# Mutating a minibinder against a MarR family transcriptional regulator

Target sequence: MNDAASKKEFARDAAPALRDAPGGSARLTRTLLHAREAVMRQLRPHLRMHGLTEQQWRVLSELTTVTEIAASDLAASTCLRASSLSRIIKDLEYRGLIARRAQLEDLRRTLVSITQRGNNLLHQIEPVSAQIRADVAGRFGADRLDSLAELADDLVAACGGPQAGDDDGE

Starting binder sequence: MEVKGEYKGKKSNVMYKVYMEDEVINFSYAEKKDGELSSGAHEFKNLEEIKKFAETTDELTDDVKEALKEGIKKLEEKLQ

In silico complex, binder last:
């Protein structure tokens, strides 16, 4: 733990600044957190039945969109701390769900890919996630849900694009 | 090769996927019934085995069995 007056205190004061931002909702970050939880809490028990945490599922899901990706880019796209991602990569590799290799001329650069076994596991989970998406779409409106997702993507892009997570304090 | 769909049954809603991996045929599903979500997965050696399972099994609800039959039909259409 660093000094009590260190970075953690500054990070915790962000909410008041968001209230005063031009064109922004003062409640934005809290509302996004609750929206994410409203969707994800139904999925987690089913992930657990397959031996996956939500973070592990995020990593596997992201890897289905690429052939291969550097670990640093994967941390950004999954919004995970580098230390958390490193542990998750080790766990998933041990289970044969992903593979990794070092680049020959830069051994600090680890490349990650999903295996056939990892893809098969996600195939088993897909009908569950599809049911949850259908439930949300039925309650909220499918077009509204699509619009919300597009606006969220736009917000991320406007703020510099996907970035690795900062601290477990979130 | 895969097919997927949504079967809206009389008692439940069934999301499913039927896919082939290394000549193994897989059936995965999630059934929503009375607000409860359940799921399952089965593997089969070939089309004959999955078809026999769809007709004879007592491991699936009626709605899931119909979803499976729909998935098999879609898979066969893709194999033509």
């Amino acid at each position: 733990m660093n000094d009590a007056a260190s970075k953690k205190e500054f990070a915790r004061d962000a909410a008041p600044a968001l209230r005063d931002a031009p064109g922004g909702s003062a409640r934005l970050t809290r509302t996004l957190l609750h929206a994410r939880e409203a969707v994800m809490r139904q999925l987690r028990p089913h992930l657990r039945m397959h031996g996956l945490t939500e973070q592990q599922w995020r990593v596997l899901s992201e890897l289905t969109t690429v052939t291969e990706i550097a670990a640093s880019d994967l941390a950004a796209s999954t919004c995970l701390r580098a230390s958390s991602l490193s542990r998750i990569i080790k766990d998933l590799e041990y289970r044969g769900l992903i593979a990794r290799r070092a680049q020959l001329e830069d051994l600090r650069r680890t490349l990650v890919s999903i295996t056939q076994r990892g893809n098969n596991l996600l195939h088993q989970i897909e009908p569950v996630s599809a049911q949850i998406r259908a439930d949300v779409a039925g309650r909220f409106g499918a077009d509204r849900l699509d619009s919300l997702a597009e606006l969220a993507d736009d917000l991320v892009a406007a703020c510099g694009g996907p970035q690795a997570g900062d601290d477990d304090g979130e | 090769m895969e097919v997927k769909g949504e079967y809206k049954g009389k008692k439940s809603n069934v999301m499913y996927k039927v896919y082939m991996e290394d000549e193994v045929i897989n059936f995965s599903y999630a059934e929503k019934k009375d607000g409860e979500l359940s799921s399952g997965a089965h593997e089969f050696k070939n089309l004959e085995e999955i078809k026999k399972f769809a007709e004879t099994t007592d491991e699936l609800t009626d709605d899931v069995k119909e979803a499976l039959k729909e998935g098999i039909k879609k898979l066969e259409e893709k194999l033509q």

All structures and effects on binding described here were computed, and none was measured experimentally.

## The binder's strands

The variant with isoleucine in place of both Met15 and Ser28 was predicted to bind far worse than the starting design. Met15, on strand 2, had rested against the target's Pro127, Ala130 and Gln131, while Ser28, on strand 3, also met Pro127. The variant could not be placed reliably on the target. Isoleucine branches close to the backbone and may have crowded this patch, but neither mutation was tested alone.

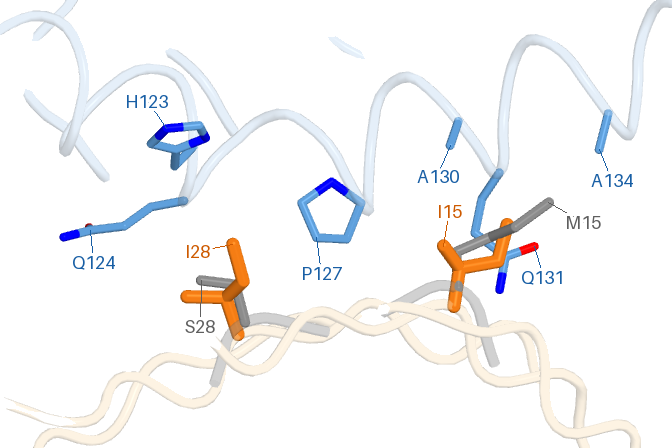
Isoleucine in place of Met15 and Ser28 near the target's Pro127, Ala130 and Gln131, with old side chains gray, new ones orange and target residues blue. Throughout, dashed lines are the polar contacts of just the one model drawn; the text goes by what most predictions agree on, which may be fewer bonds.

Threonine in place of Ser38 brought neither gain nor loss in predicted binding and was set aside. Neither side chain at this strand 4 position made lasting contact with the target.

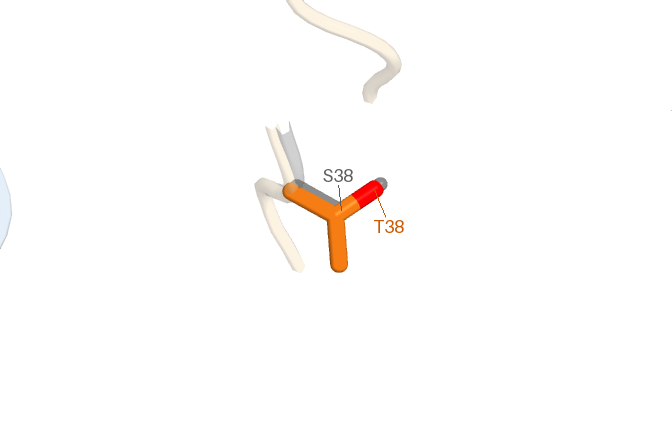
Threonine in place of Ser38, with no target residue close enough to draw.

With alanine in place of Ser28, the binder was predicted to hold the target more firmly, becoming the best design so far. Both residues touched the target's Pro127. A methyl group probably suited that nonpolar ring better than a hydroxyl, which is costly to bury without a hydrogen-bond partner.

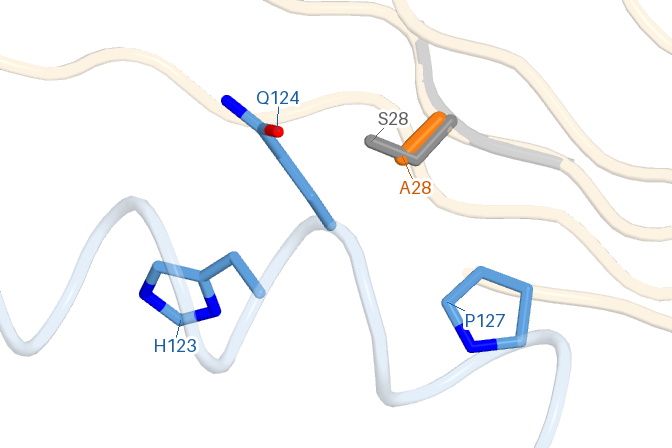
Alanine in place of Ser28, beside the target's His123, Gln124 and Pro127.

The variant with threonine in place of Ser38 and glutamate in place of Asp62 matched the best design so far in predicted binding and was not kept. These conservative mutations, on strand 4 and helix 2, involved no steady target contact before or after.

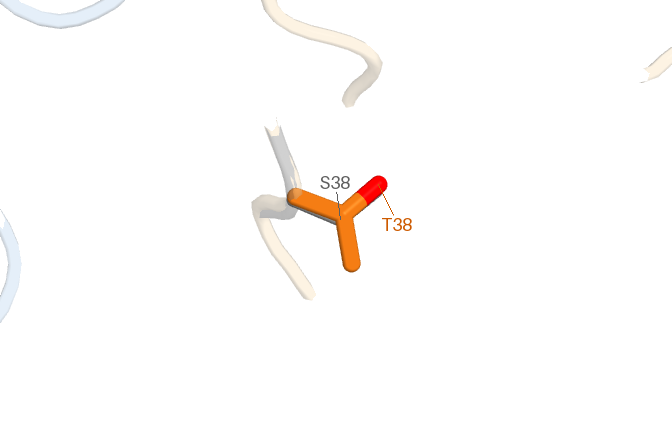
Threonine in place of Ser38, with no target residue within drawing range.

## Around the loop between strands 2 and 3

Isoleucine in place of Val24 left predicted binding about the same, so valine stayed. Neither residue consistently reached the target from this spot on strand 3.

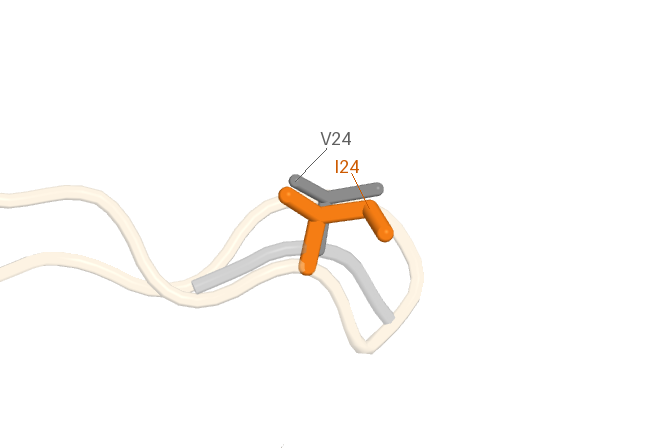
Isoleucine in place of Val24, with no target residue near enough to show.

With proline in place of Glu21 and arginine in place of Asp22, the binder was predicted to hold the target far less firmly, and both were discarded. Glu21 had leaned on the target's Gln116, and Asp22 had hydrogen-bonded to it from the loop. No dependable binding arrangement emerged afterward. Proline may have distorted the end of strand 2, or arginine may have upset the loop's contact.

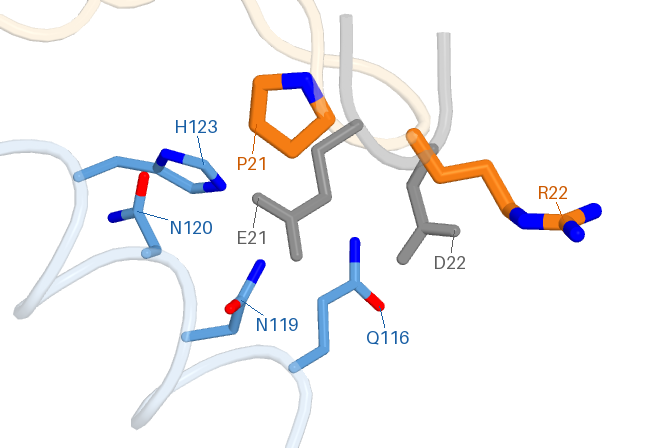
Proline in place of Glu21 and arginine in place of Asp22, near the target's Gln116 and Asn120.

The variant with asparagine in place of Glu21 and valine in place of Leu75 outperformed the best design so far in predicted binding, and both mutations were carried forward. Where glutamate had only touched the target's Gln116, asparagine hydrogen-bonded to Gln116 and Asn120. Its amide can both donate and accept hydrogen bonds, which plausibly suited these two amide partners.

Elsewhere, the binder's Ser39 gained a hydrogen bond to the target's His46, while the binder's Asn13 lost its bonds to the target's Gln131. Position 75, on helix 2, stayed off the interface, but its contribution was not separated from that of Asn21.

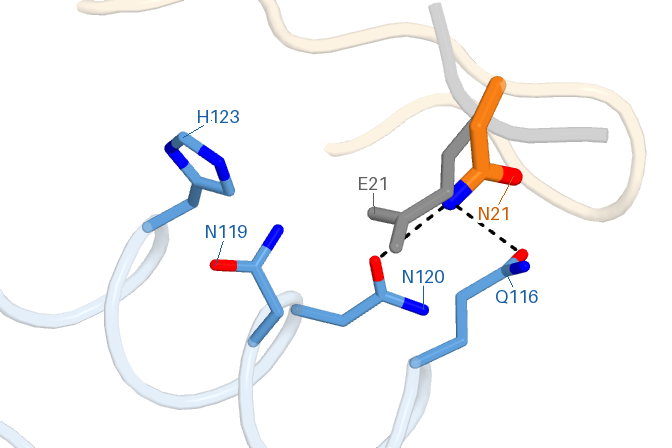
Asparagine in place of Glu21, beside the target's Gln116 and Asn120.

Isoleucine in place of Val24, tried on this new background, gave no predicted gain or loss and was left out. It turned a glancing contact with the target's Asn120 into a fuller one, apparently too small a change to matter alone.

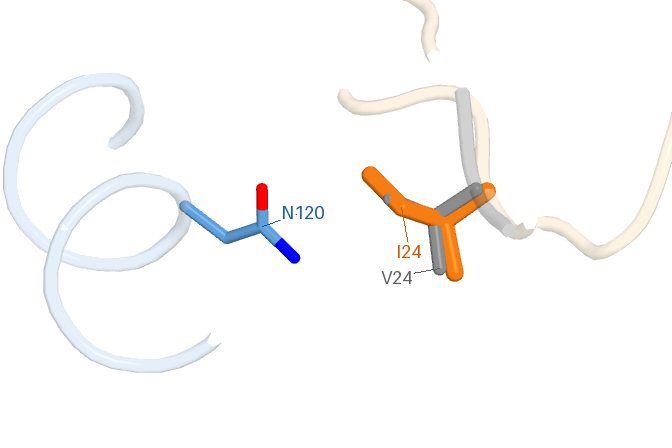
Isoleucine in place of Val24, next to the target's Asn120.

## Across strands 2, 3 and 4

With alanine in place of Asn26 and tyrosine in place of Lys32, the binder's predicted hold was far weaker, and the pair was dropped. On strand 3, Asn26 had hydrogen-bonded to the target's Gln124, and Lys32 had formed a salt bridge with the target's Asp135. The variant's position on the target was uncertain. Neither replacement could supply the old interaction, so either loss may have mattered.

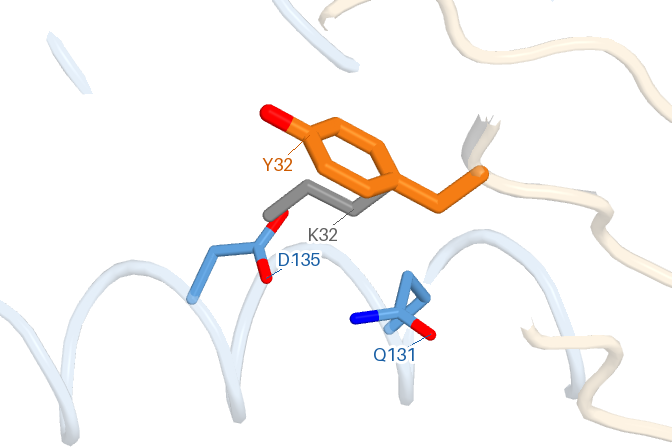
Tyrosine in place of Lys32, overlaid on the earlier design's pose near the target's Gln131 and Asp135.

The variant with lysine in place of Ser39 fell far below the best design so far in predicted binding and was rejected. From strand 4, serine had hydrogen-bonded to the target's His46 and nestled against its Val128. Lysine yielded no trustworthy complex, perhaps because a long, charged side chain could not fit where the small hydroxyl had.

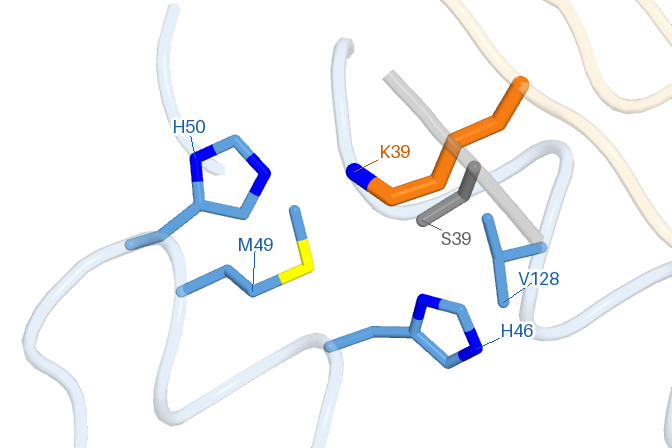
Lysine in place of Ser39, near the target's His46, Met49, His50 and Val128.

The variant with arginine in place of Asn21 and isoleucine in place of Glu23 was one to drop, with weaker predicted binding. Arginine touched the target's Asn120 but lacked asparagine's hydrogen bonds, and isoleucine gave up the loop's contact from position 23 to the target's Gln116. The binder's Lys17 also lost its salt bridge to the target's Glu126. New contacts, including a hydrogen bond from the binder's Tyr19 to the target's Asn120, apparently did not compensate.

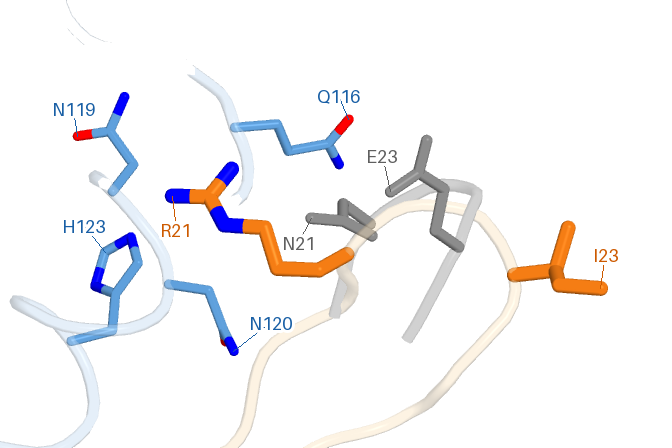
Arginine in place of Asn21 and isoleucine in place of Glu23, near the target's Gln116 and Asn120.

With tyrosine in place of Met15, the binder was expected to hold the target less firmly, so methionine stayed. Tyrosine kept the contacts with the target's Ala130 and Gln131 and also reached its Ala134. Despite that wider reach, the rigid ring may have fitted the helix surface poorly.

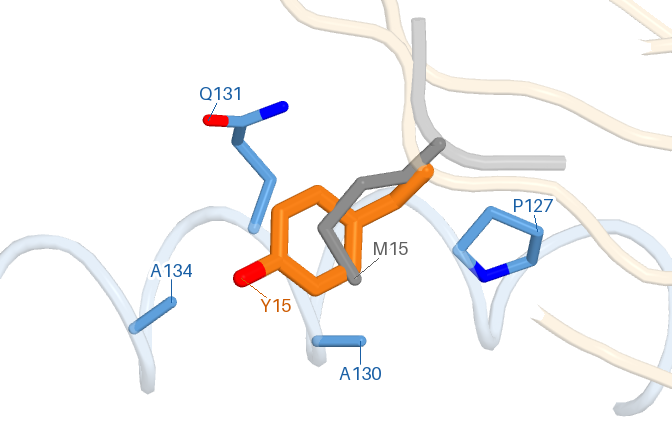
Tyrosine in place of Met15, beside the target's Ala130, Gln131 and Ala134.

The variant with lysine in place of Ala41 underperformed the best design so far in modelled binding and was not kept. Both residues met the target's Gln124 from strand 4. Along that strand, however, Ser39 lost its bond to the target's His46 and Leu37 lost contact with the target's Val128. Although the binder's Asn13 regained its bonds, the longer side chain may have shifted the strand unfavorably.

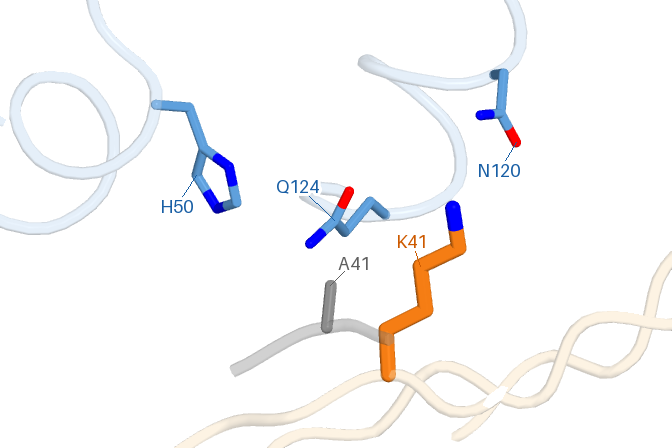
Lysine in place of Ala41, near the target's His50, Asn120 and Gln124.

Leucine in place of Met15 was a keeper, predicted to bind better. It touched the target's Ala130 and Gln131 just as methionine had, so the contacts alone did not explain the gain. Leucine may have offered a similar nonpolar volume with less flexibility to lose on binding.

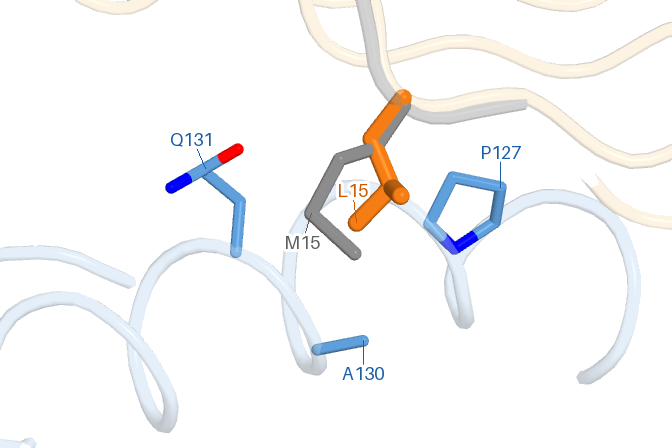
Leucine in place of Met15, beside the target's Pro127, Ala130 and Gln131.

## Along the target's helix from Asn120 to Pro127

With isoleucine in place of Val24 and serine in place of Asn26, the binder was predicted to hold the target more firmly, and both were kept. Isoleucine sat more fully against the target's Asn120. Serine only grazed the target's Gln124, giving up asparagine's hydrogen bond, while the binder's Glu43 gained one to that residue. The smaller serine may have made room for this exchange. Isoleucine alone had been neutral on earlier backgrounds, which suggested a role for serine or the combination, but serine was never tested alone.

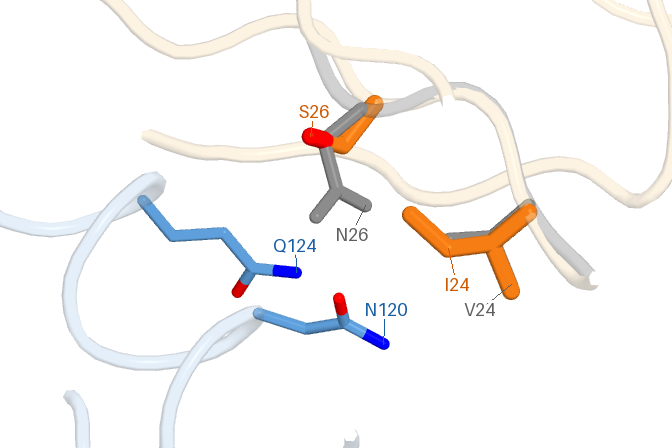
Isoleucine in place of Val24 and serine in place of Asn26, beside the target's Asn120 and Gln124.

The variant with arginine in place of Tyr19 trailed the best design so far by a wide margin in predicted binding and was discarded. Tyrosine, on strand 2, had lain against the target's His123. Arginine kept that contact, reached the target's Asn119 and hydrogen-bonded to its Asn120, but the binder's Glu23 lost a hydrogen bond to the target's Gln116. A flexible, charged chain was probably a poor substitute for an aromatic ring against histidine.

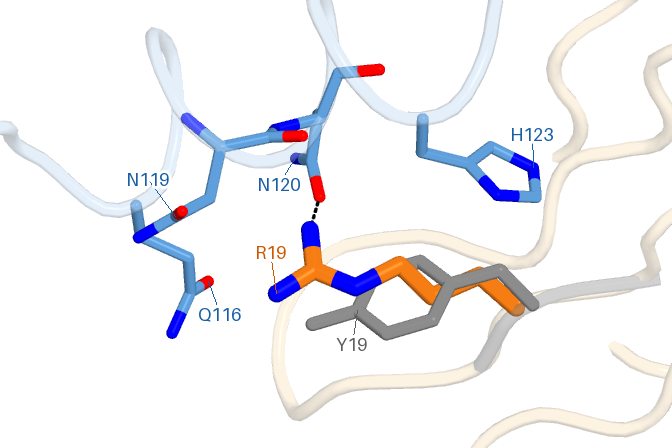
Arginine in place of Tyr19, near the target's Asn119, Asn120 and His123.

The variant with asparagine in place of Tyr16 and leucine in place of Ala28 was dropped, with far worse predicted binding. Tyr16, on strand 2, had only brushed the target's Pro127, whereas Ala28 had sat against its Gln124 and Pro127. No convincing bound structure was obtained. Leucine may have been too bulky there, or losing tyrosine may have unsettled the binder's fold.

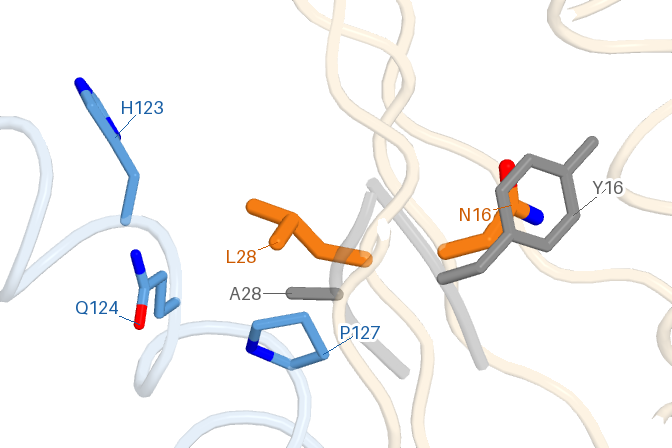
Asparagine in place of Tyr16 and leucine in place of Ala28, near the target's His123, Gln124 and Pro127.

## The whole interface

The best design overall carried Leu15, Asn21, Ile24, Ser26, Ala28 and Val75, and was predicted to bind far better than the starting design, with a confidently modelled interface.

Final binder sequence: MEVKGEYKGKKSNVLYKVYMNDEIISFAYAEKKDGELSSGAHEFKNLEEIKKFAETTDELTDDVKEALKEGIKKVEEKLQ

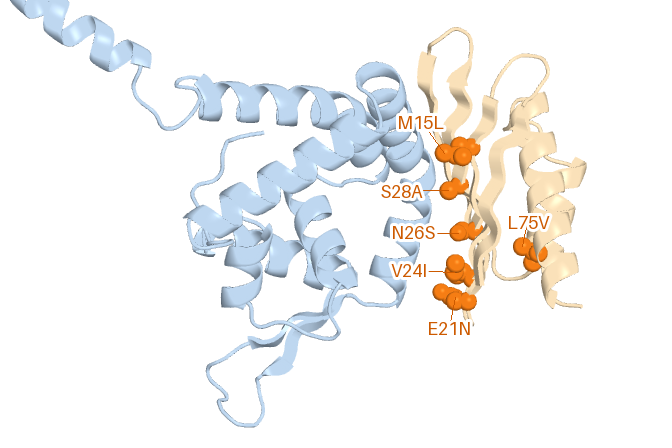
The final complex, with the target pale blue, the binder pale orange and side chains that differ from the start as orange spheres.

The predictions favored modest nonpolar side chains against the target's helical surface from Pro127 to Gln131: leucine at binder position 15 and alanine at 28. Toward the target's Gln116 and Asn120, they favored a short hydrogen-bonding amide at binder position 21, tested only alongside Val75. The binder's Ile24 and Ser26 were favored as a pair, with its Glu43 bonding to the target's Gln124.

They also favored keeping the binder's aromatic Tyr19 against the target's His123, and its small Ser39 and Ala41 on strand 4. The best design retained salt bridges from Lys17 and Lys32 to the target's Glu126 and Asp135, respectively.

On the binder, the predictions argued against long, positively charged residues at 19, 39 and 41, and against tyrosine at 15. Bulk at 28 and proline or arginine at 21 also looked unfavorable, though that evidence came only from paired mutations.